# Side-chain changes in a nanobody against a YolD-like protein

The starting design was a 117-residue nanobody, modelled against a helical face of a YolD-like protein from Brevibacillus. Nothing here was measured in a lab: the structures and all effects on binding were computed.

Target: MARESSQEAEYPAAGSMAAFVERPVVAEDDFGEMCFRIYDSTQYSYPIHIKWFEKAAGVYGTVNGAWGLVREIDVEHYSVKLVNQDDSRWIRVKDIVSVTK

Starting nanobody: QVQLQESGGGLVQPGGSLRLSCAASGFTSSKYLMRWYRQAPGEEREFVAFIFTPFGITNYADSVKGRFTISRDNGKNTLYLQMNSLKPEDTAVYFCVATSGRGRHSWGQGTQVTVSS

Backbone model:
């Protein structure tokens, strides 16, 4: 199995398989930084780009991304609500692979 | 101005325990990402643990999980690292680190921990 970046999959289009990747590894220190960036965005009301892993089969899934504002943080279920003009979704913090602004 | 002062380091036998403290001033540490790093001679600095109070989370490097516990004094500006079952490979200078708004990192001067028989 070839390891693919999150932007694309290079498996044959003829097979119609979406580009599936293994869950990206997030270093422990980077996890803390991501949580801080989410919190900081809520305090100063600026948009951030969140990429997160969505499991599909076994260890494979897709990495999705969206810009938005974090409107809610559910610390009991460790989830954040990302909102933009097109969508509103809950993302589990454990599935987040990057946070940028 | 942000200031961090570590204390509690020292010489301890393998299997022993130490509790490090980090007194914070110039900011409210419960709103910040607070971390411990360590650096052994000739090595790069290594992440040890973090606590991020707004999300109620902590995390640890694999090498210290189950032996070290990061905590804060309730309502105080003091960060702790309880280190149990110490090993010679834990010998290092330990640094307290705060990450403030816009990603600024403030470092303490460090406290030496030496684990030796």
């Amino acid at each position: 199995m070839a390891r693919e970046s999150s932007q694309e999959a290079e498996y044959p289009a003829a097979g119609s398989m979406a580009a599936f990747v293994e869950r990206p590894v997030v270093a422990e220190d980077d996890f803390g930084e991501m949580c801080f960036r989410i919190y900081d965005s809520t305090q100063y009301s600026y948009p951030i780009h969140i990429k997160w892993f969505e499991k599909a089969a076994g260890v494979y899934g897709t990495v999705n991304g969206a810009w938005g504002l974090v409107r809610e943080i559910d610390v009991e279920h460790y989830s954040v609500k990302l909102v933009n003009q097109d969508d509103s979704r809950w993302i589990r913090v454990k599935d987040i692979v990057s946070v940028t602004k | 101005q942000v200031q961090l002062q570590e204390s509690g380091g020292g010489l301890v036998q393998p299997g022993g325990s130490l509790r490090l403290s980090c007194a914070a001033s110039g900011f409210t540490s419960s709103k910040y990402l607070m971390r411990w790093y360590r650096q052994a001679p000739g090595e790069e600095r290594e992440f040890v643990a973090f606590i991020f109070t707004p999300f109620g989370i902590t995390n640890y490097a694999d090498s210290v999980k189950g032996r070290f516990t990061i905590s804060r004094d309730n309502g105080k500006n003091t960060l702790y690292l309880q280190m149990n079952s110490l090993k010679p490979e834990d010998t290092a200078v330990y640094f307290c680190v705060a990450t403030s708004g816009r990603g600024r990192h403030s470092w303490g001067q460090g406290t030496q921990v030496t684990v030796s028989s």

Numbering runs sequentially along each chain, not by an antibody scheme. The nanobody's L33 and a CDR2 cluster (F50, F52, P54, F55, I57) covered a largely hydrophobic target surface that included F31, C35, F36 and Y39. Beside it, the nanobody's R35 formed salt bridges with target D29 and E33, and its Y37 hydrogen-bonded to D29.

Each candidate was made from, and compared with, the best design up to that point, called the working design. Changed residues are always the nanobody's, and the residues they touch are the target's.

## 1. P54K

P54, in CDR2, rested against target Y39. Think of P54K as a predicted downgrade to binding, and it was not kept. The model could not place the complex reliably, so the lysine's contacts are unknown. A flexible, charged side chain may be a poor substitute for a compact ring that stiffens the loop.

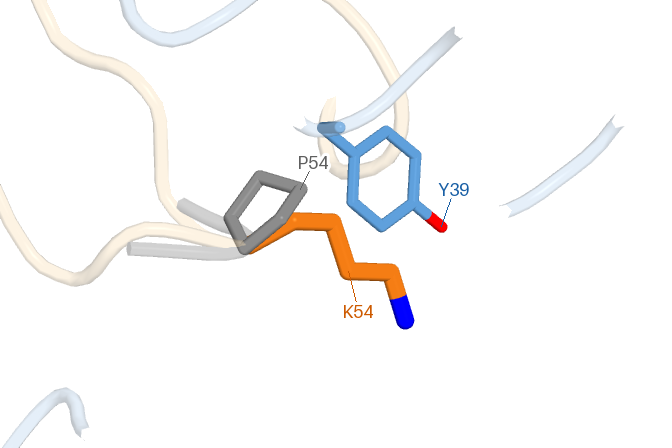
P54K near target Y39, with the old side chain gray, the new one orange and target residues blue. In every panel, a dashed line is a polar contact in that particular model; the discussion ignores those that don't recur across predictions.

## 2. P54K + F55I

P54 touched Y39, while its neighbour F55 reached target C35, I38 and I73. Predicted affinity for this pair went down sharply, and no dependable pose emerged. Since the drop exceeded that of P54K alone, F55I probably added its own cost, perhaps because a shorter, branched side chain could not span the same patch.

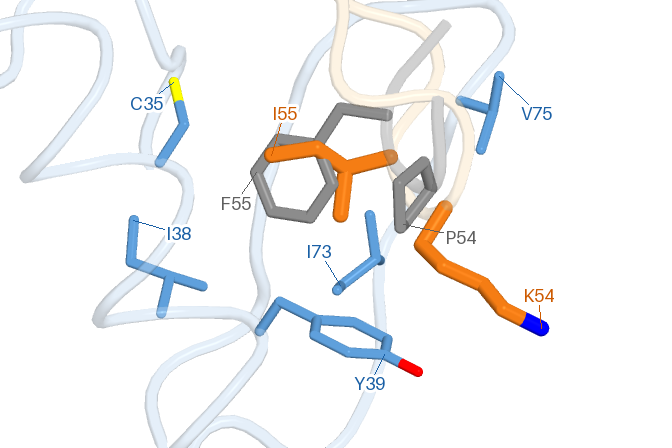
P54K and F55I with target C35, I38, Y39, I73 and V75.

## 3. F50N + G101N

F50 in CDR2 lay over target F31 and G32, and G101 in CDR3 grazed F36 and D40. If tested, this candidate would be expected to come out behind the working design. Its placement was uncertain. Losing an aromatic ring over the flat surface at G32 is a plausible cause, though G101N may have contributed.

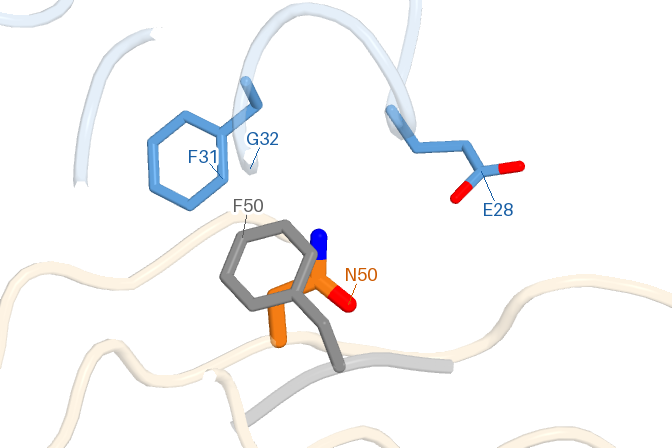
F50N with target E28, F31 and G32.

## 4. F50K + F55Y

F50 covered F31 and G32, and F55 sat against C35, I38 and I73. With these two changes, a great deal of predicted affinity was lost, along with any trustworthy pose. Both brought polar groups to hydrophobic contacts, an amine and a hydroxyl, but their separate costs cannot be told apart.

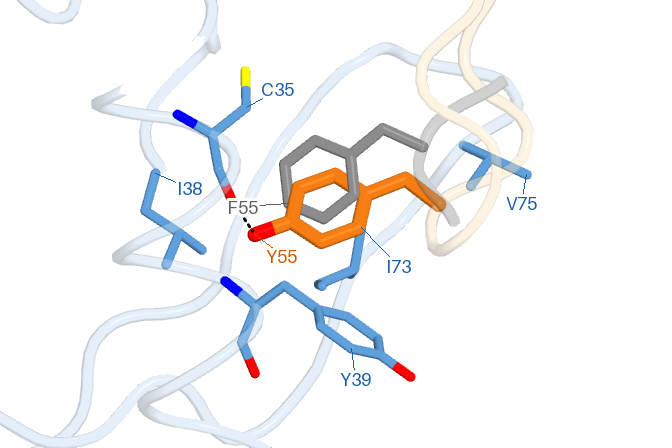
F55Y with target C35, I38, Y39, I73 and V75.

## 5. L33M

L33, in CDR1, nestled against target G32, E33 and F36. The affinity forecast for L33M was a decline from the working design, which remained the starting sequence. The complex did not settle into a clear arrangement. Methionine is also hydrophobic, so leucine's branched shape may be what suited this spot.

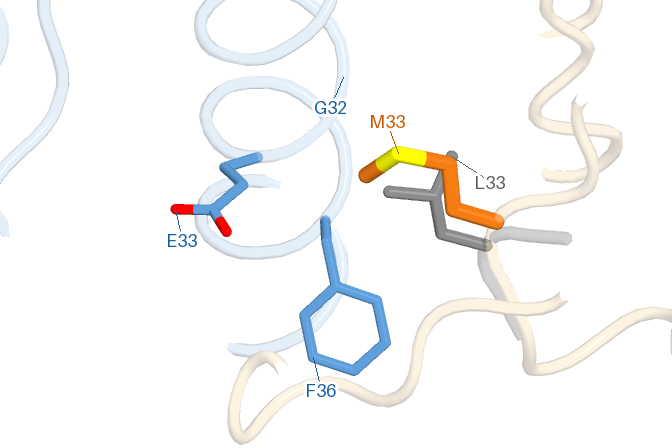
L33M with target G32, E33 and F36.

## 6. S29L + S100G

S29 in CDR1 made no consistent contact, and S100 in CDR3 only brushed F36. On the prediction, this variant may well bind more tightly than the working design, and both changes were carried forward. L29 still had no steady contact and G100 still only brushed F36, so the contacts do not explain the gain.

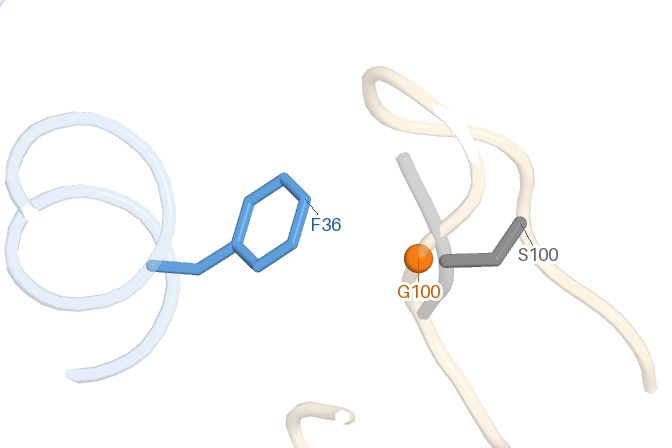
S100G beside target F36.

## 7. G103M

G103, in CDR3, made glancing contact with F36 and R37. Think of G103M here as roughly neutral for predicted binding, so the working design stayed as it was. The methionine lay against E33, F36 and R37, and the nanobody's N59 gained a hydrogen bond to target E28, yet the added contact brought no clear benefit.

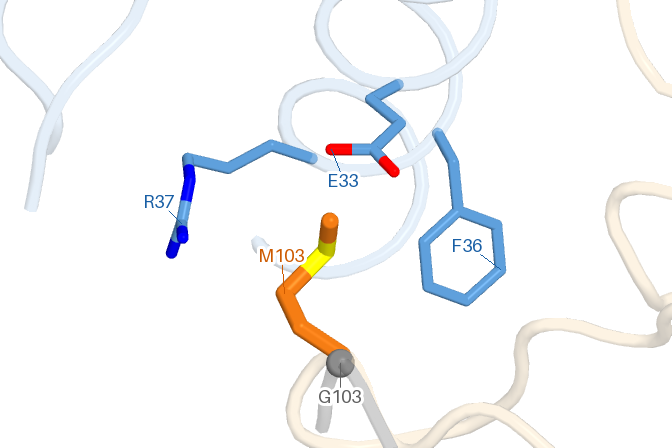
G103M with target E33, F36 and R37.

## 8. F55L + G103A

In the working design, F55 touched C35, I38, Y39 and I73, while G103 skimmed F36 and R37. Predicted affinity went down, and the pair was dropped. With no reliable pose to inspect, one guess is that leucine covered less of the patch than phenylalanine, though the alanine's effect was not separated out.

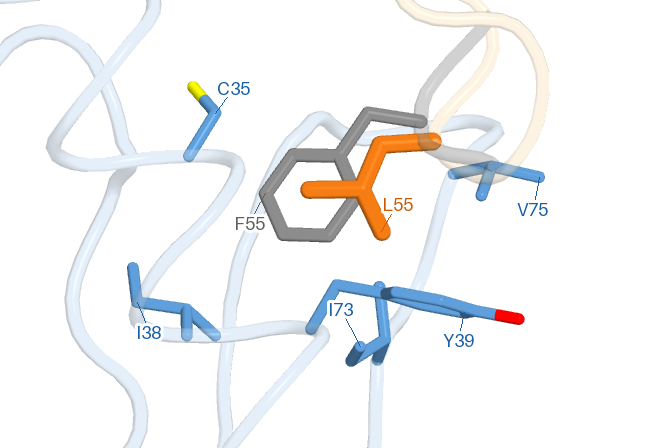
F55L with target C35, I38, Y39, I73 and V75.

## 9. R35K + G101P

By now R35, in CDR1, was salt-bridged to E33 alone, and G101 had no stable contact. In a test, this candidate would be expected to finish ahead, and it became the working design.

K35 bridged both D29 and E33, P101 met target Y44, and the nanobody's T99 gained a hydrogen bond to E33. Lysine may fit between the acids better, and proline may steady CDR3 while offering a ring to the tyrosine. Neither change was tried alone.

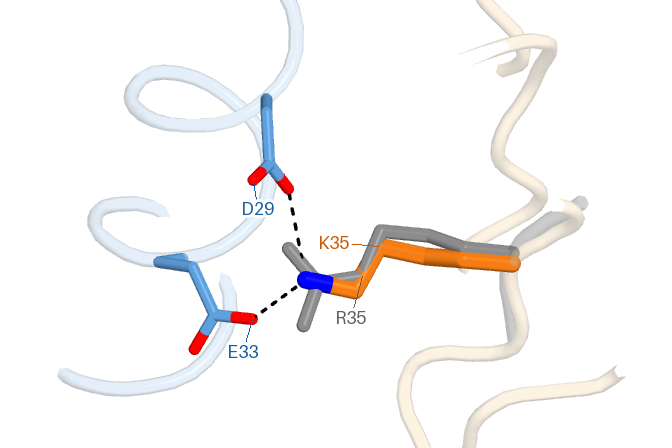
R35K with target D29 and E33.

## 10. F55L + G103N

F55 still lay against C35, I38, Y39 and I73, and G103 just reached F36. These changes cost a large amount of predicted affinity and left the pose unresolved. The loss exceeded that of F55L + G103A, but both the partner change and the working design differed, so asparagine cannot simply be blamed.

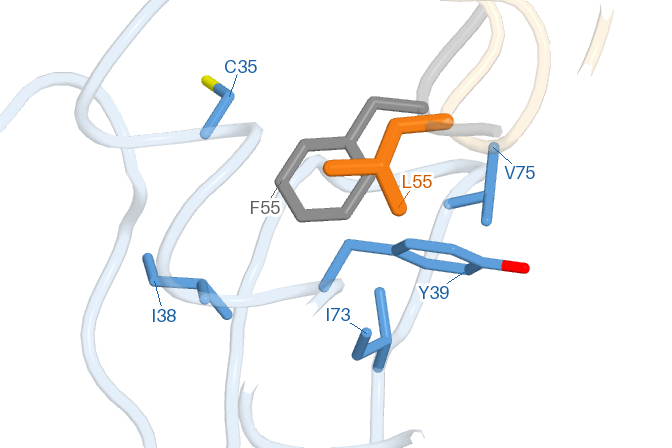
F55L among target C35, I38, Y39, I73 and V75.

## 11. K35T + F55I

K35 paired with D29 and E33, and F55 occupied the patch around C35 and I73. The computed verdict was a steep decline from the working design, with no credible placement. Threonine cannot form salt bridges and isoleucine lacks the broad ring, so two separate anchors may have weakened together.

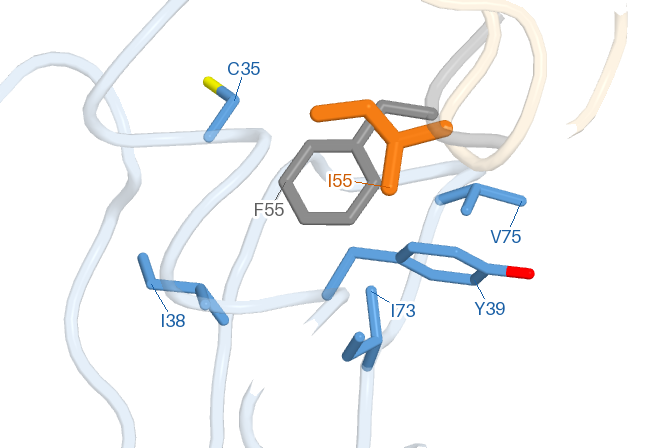
F55I, with the variant laid onto the earlier design's pose, beside target C35, I38, Y39, I73 and V75.

## 12. F55M + G100S

F55 contacted C35, I38, Y39 and I73, and G100 lightly touched F36. This variant was predicted to bind far less tightly than the working design, and its position was uncertain. Flexible methionine may be a poor stand-in for a rigid ring, but restoring serine at 100 could also have undone an earlier gain.

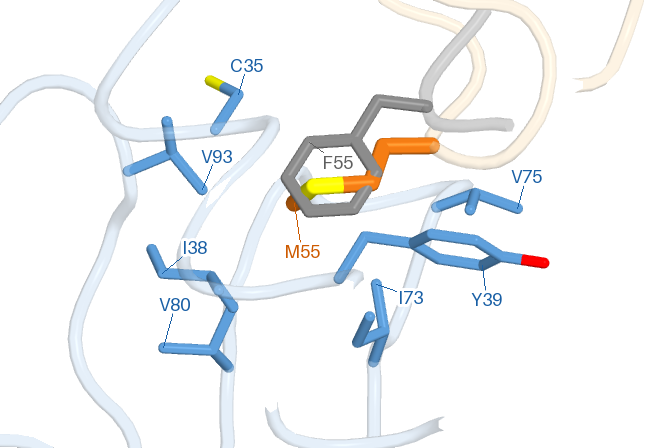
F55M with target C35, I38, Y39, I73, V75, V80 and V93.

## 13. F52W + P101F

F52 in CDR2 sat against C35, F36 and Y39, and P101 against Y44. Think of this pair as a major downgrade to predicted binding. The model found no convincing pose. Both replacements were larger, so crowding is one possibility, and losing proline's hold on the CDR3 backbone is another.

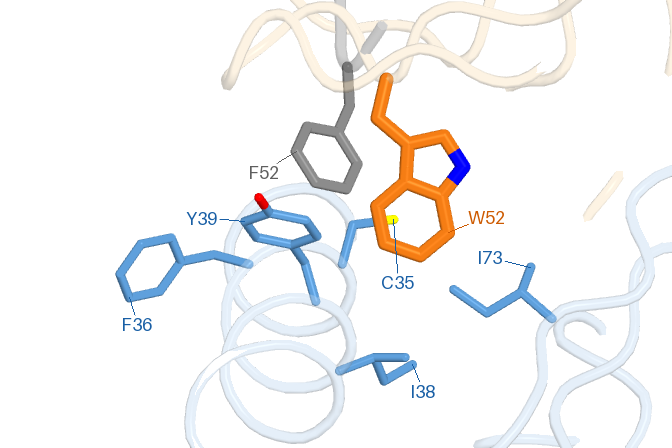
F52W with target C35, F36, I38, Y39 and I73.

## 14. F50H + P54I

F50 lay across F31 and G32, and P54 leaned on Y39. Predicted affinity fell a long way, and the binding arrangement became unclear. Histidine keeps a ring but is more polar, while isoleucine stays hydrophobic but frees the backbone. Either could have disturbed the CDR2 surface.

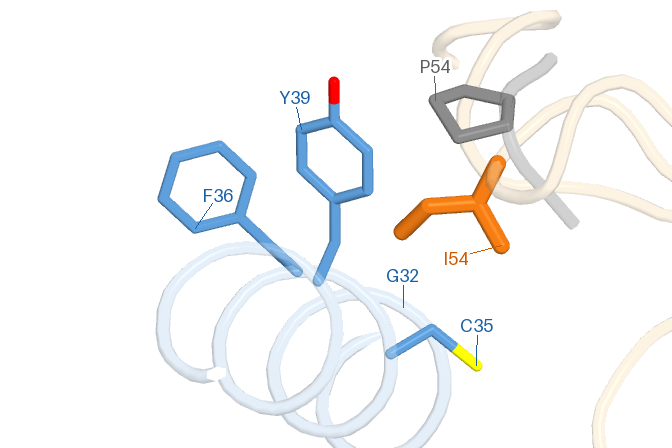
P54I with target G32, C35, F36 and Y39.

## 15. G103V + H105N

G103 grazed F36, and H105, also in CDR3, lay against E33 and hydrogen-bonded to it. If tested, this candidate should trail the working design by a wide margin, according to the model.

V103 made no lasting contact, N105 hardly reached E33, and the nanobody's T99 lost its hydrogen bond to E33. A weakened network around that glutamate is a likely explanation, although the valine may share responsibility.

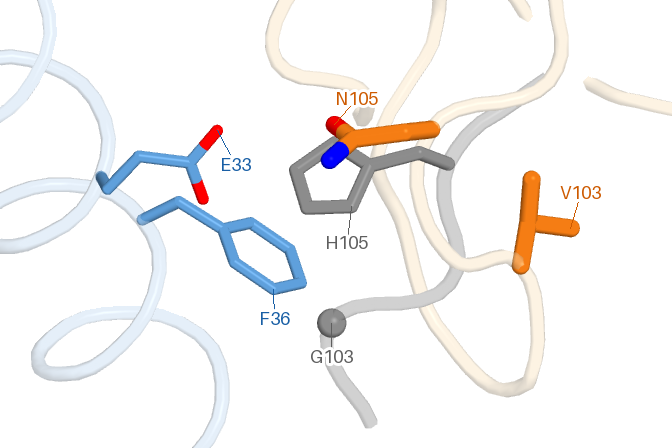
G103V and H105N with target E33 and F36.

## 16. G56K + I57G

In CDR2, G56 brushed target Y78, and I57 fitted against F31, C35 and Y78. As a result of these changes, predicted affinity was lost, and they were discarded.

K56 reached V75 and the nanobody's F55 picked up Y78 and V80, but G57 had no steady contact and the nanobody's N59 came away from E28. The new contacts apparently did not make up for those lost.

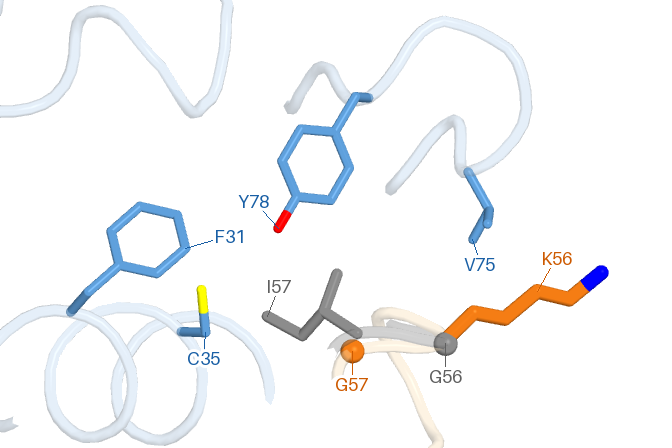
G56K and I57G with target F31, C35, V75 and Y78.

## 17. I57A

I57 linked the helical F31 and C35 with Y78 on a target strand. The predicted result of I57A was a decline from the working design.

Alanine held no consistent contact, and although the nanobody's F55 gained V80, its T99 lost the hydrogen bond to E33. As a lone change, this suggests that position 57 needs hydrophobic bulk, consistent with the glycine result.

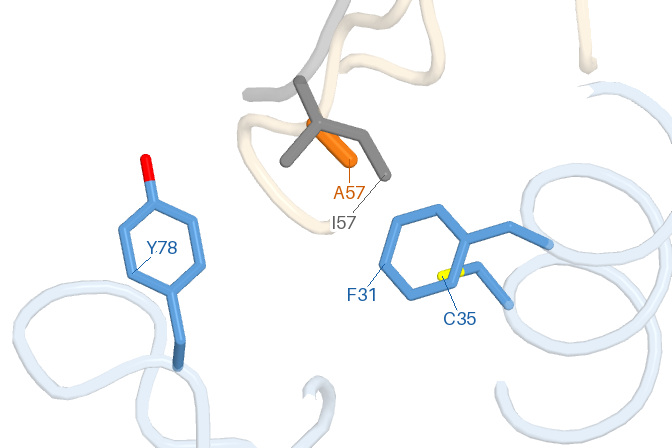
I57A with target F31, C35 and Y78.

## 18. G103M

G103 had only slight contact with F36 in the working design, which now included K35 and P101. This time the G103M variant was predicted to bind much more tightly, and it was kept.

M103 lay along E33, F36 and R37, where its long nonpolar chain could cover the ring and the stems of the charged residues. It had touched the same residues in candidate 7, so those contacts alone do not explain the difference. R35K + G101P may have organized the surroundings so that methionine could pay off.

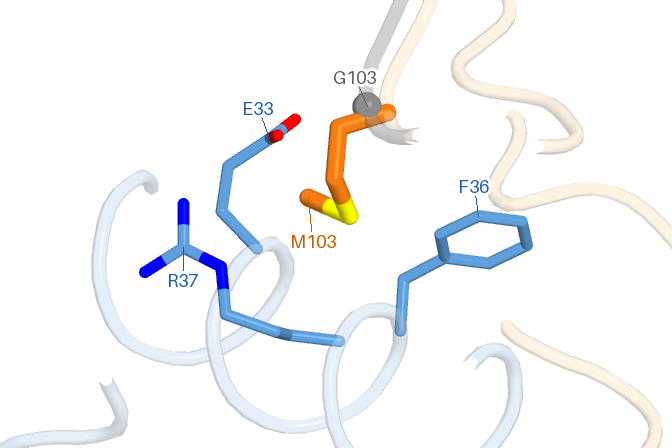
G103M beside target E33, F36 and R37.

## What this target wants from a binder

The best design carried S29L + R35K + S100G + G101P + G103M. It had a confidently modelled interface and far better predicted binding than the start.

Final nanobody: QVQLQESGGGLVQPGGSLRLSCAASGFTLSKYLMKWYRQAPGEEREFVAFIFTPFGITNYADSVKGRFTISRDNGKNTLYLQMNSLKPEDTAVYFCVATGPRMRHSWGQGTQVTVSS

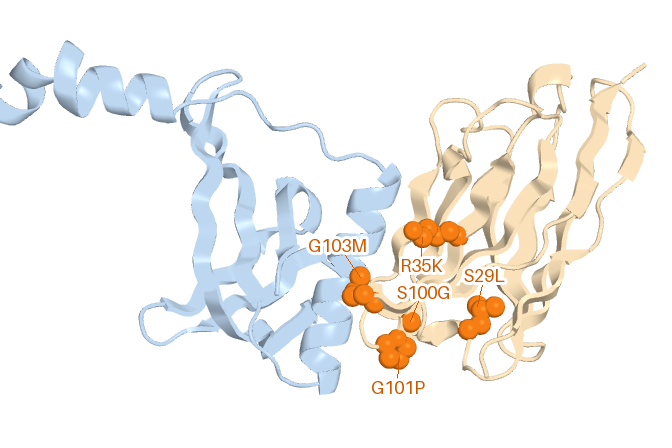
The final complex, with the target pale blue, the nanobody pale orange and side chains that differ from the start as orange spheres.

The predictions favor an intact hydrophobic CDR2 surface: F50 over target F31 and G32, F52 against C35, F36 and Y39, P54 beside Y39, F55 reaching I38 and I73, and I57 against C35 and Y78. In CDR1, they prefer leucine to methionine at 33. Every candidate that replaced one of these residues fell behind, though the evidence for 50, 52 and 55 came only from paired changes.

At the target's acidic D29 and E33, the predictions favor a positive charge at nanobody position 35, supported by hydrogen bonds from Y37, T99 and H105. In CDR3, they favor proline at 101 against target Y44 and, once K35 and P101 are present, methionine at 103 across target E33, F36 and R37.

They argue against adding polarity to the hydrophobic cluster, shrinking I57, thinning the bonds to target E33, or assuming that one hydrophobic side chain can stand in for another.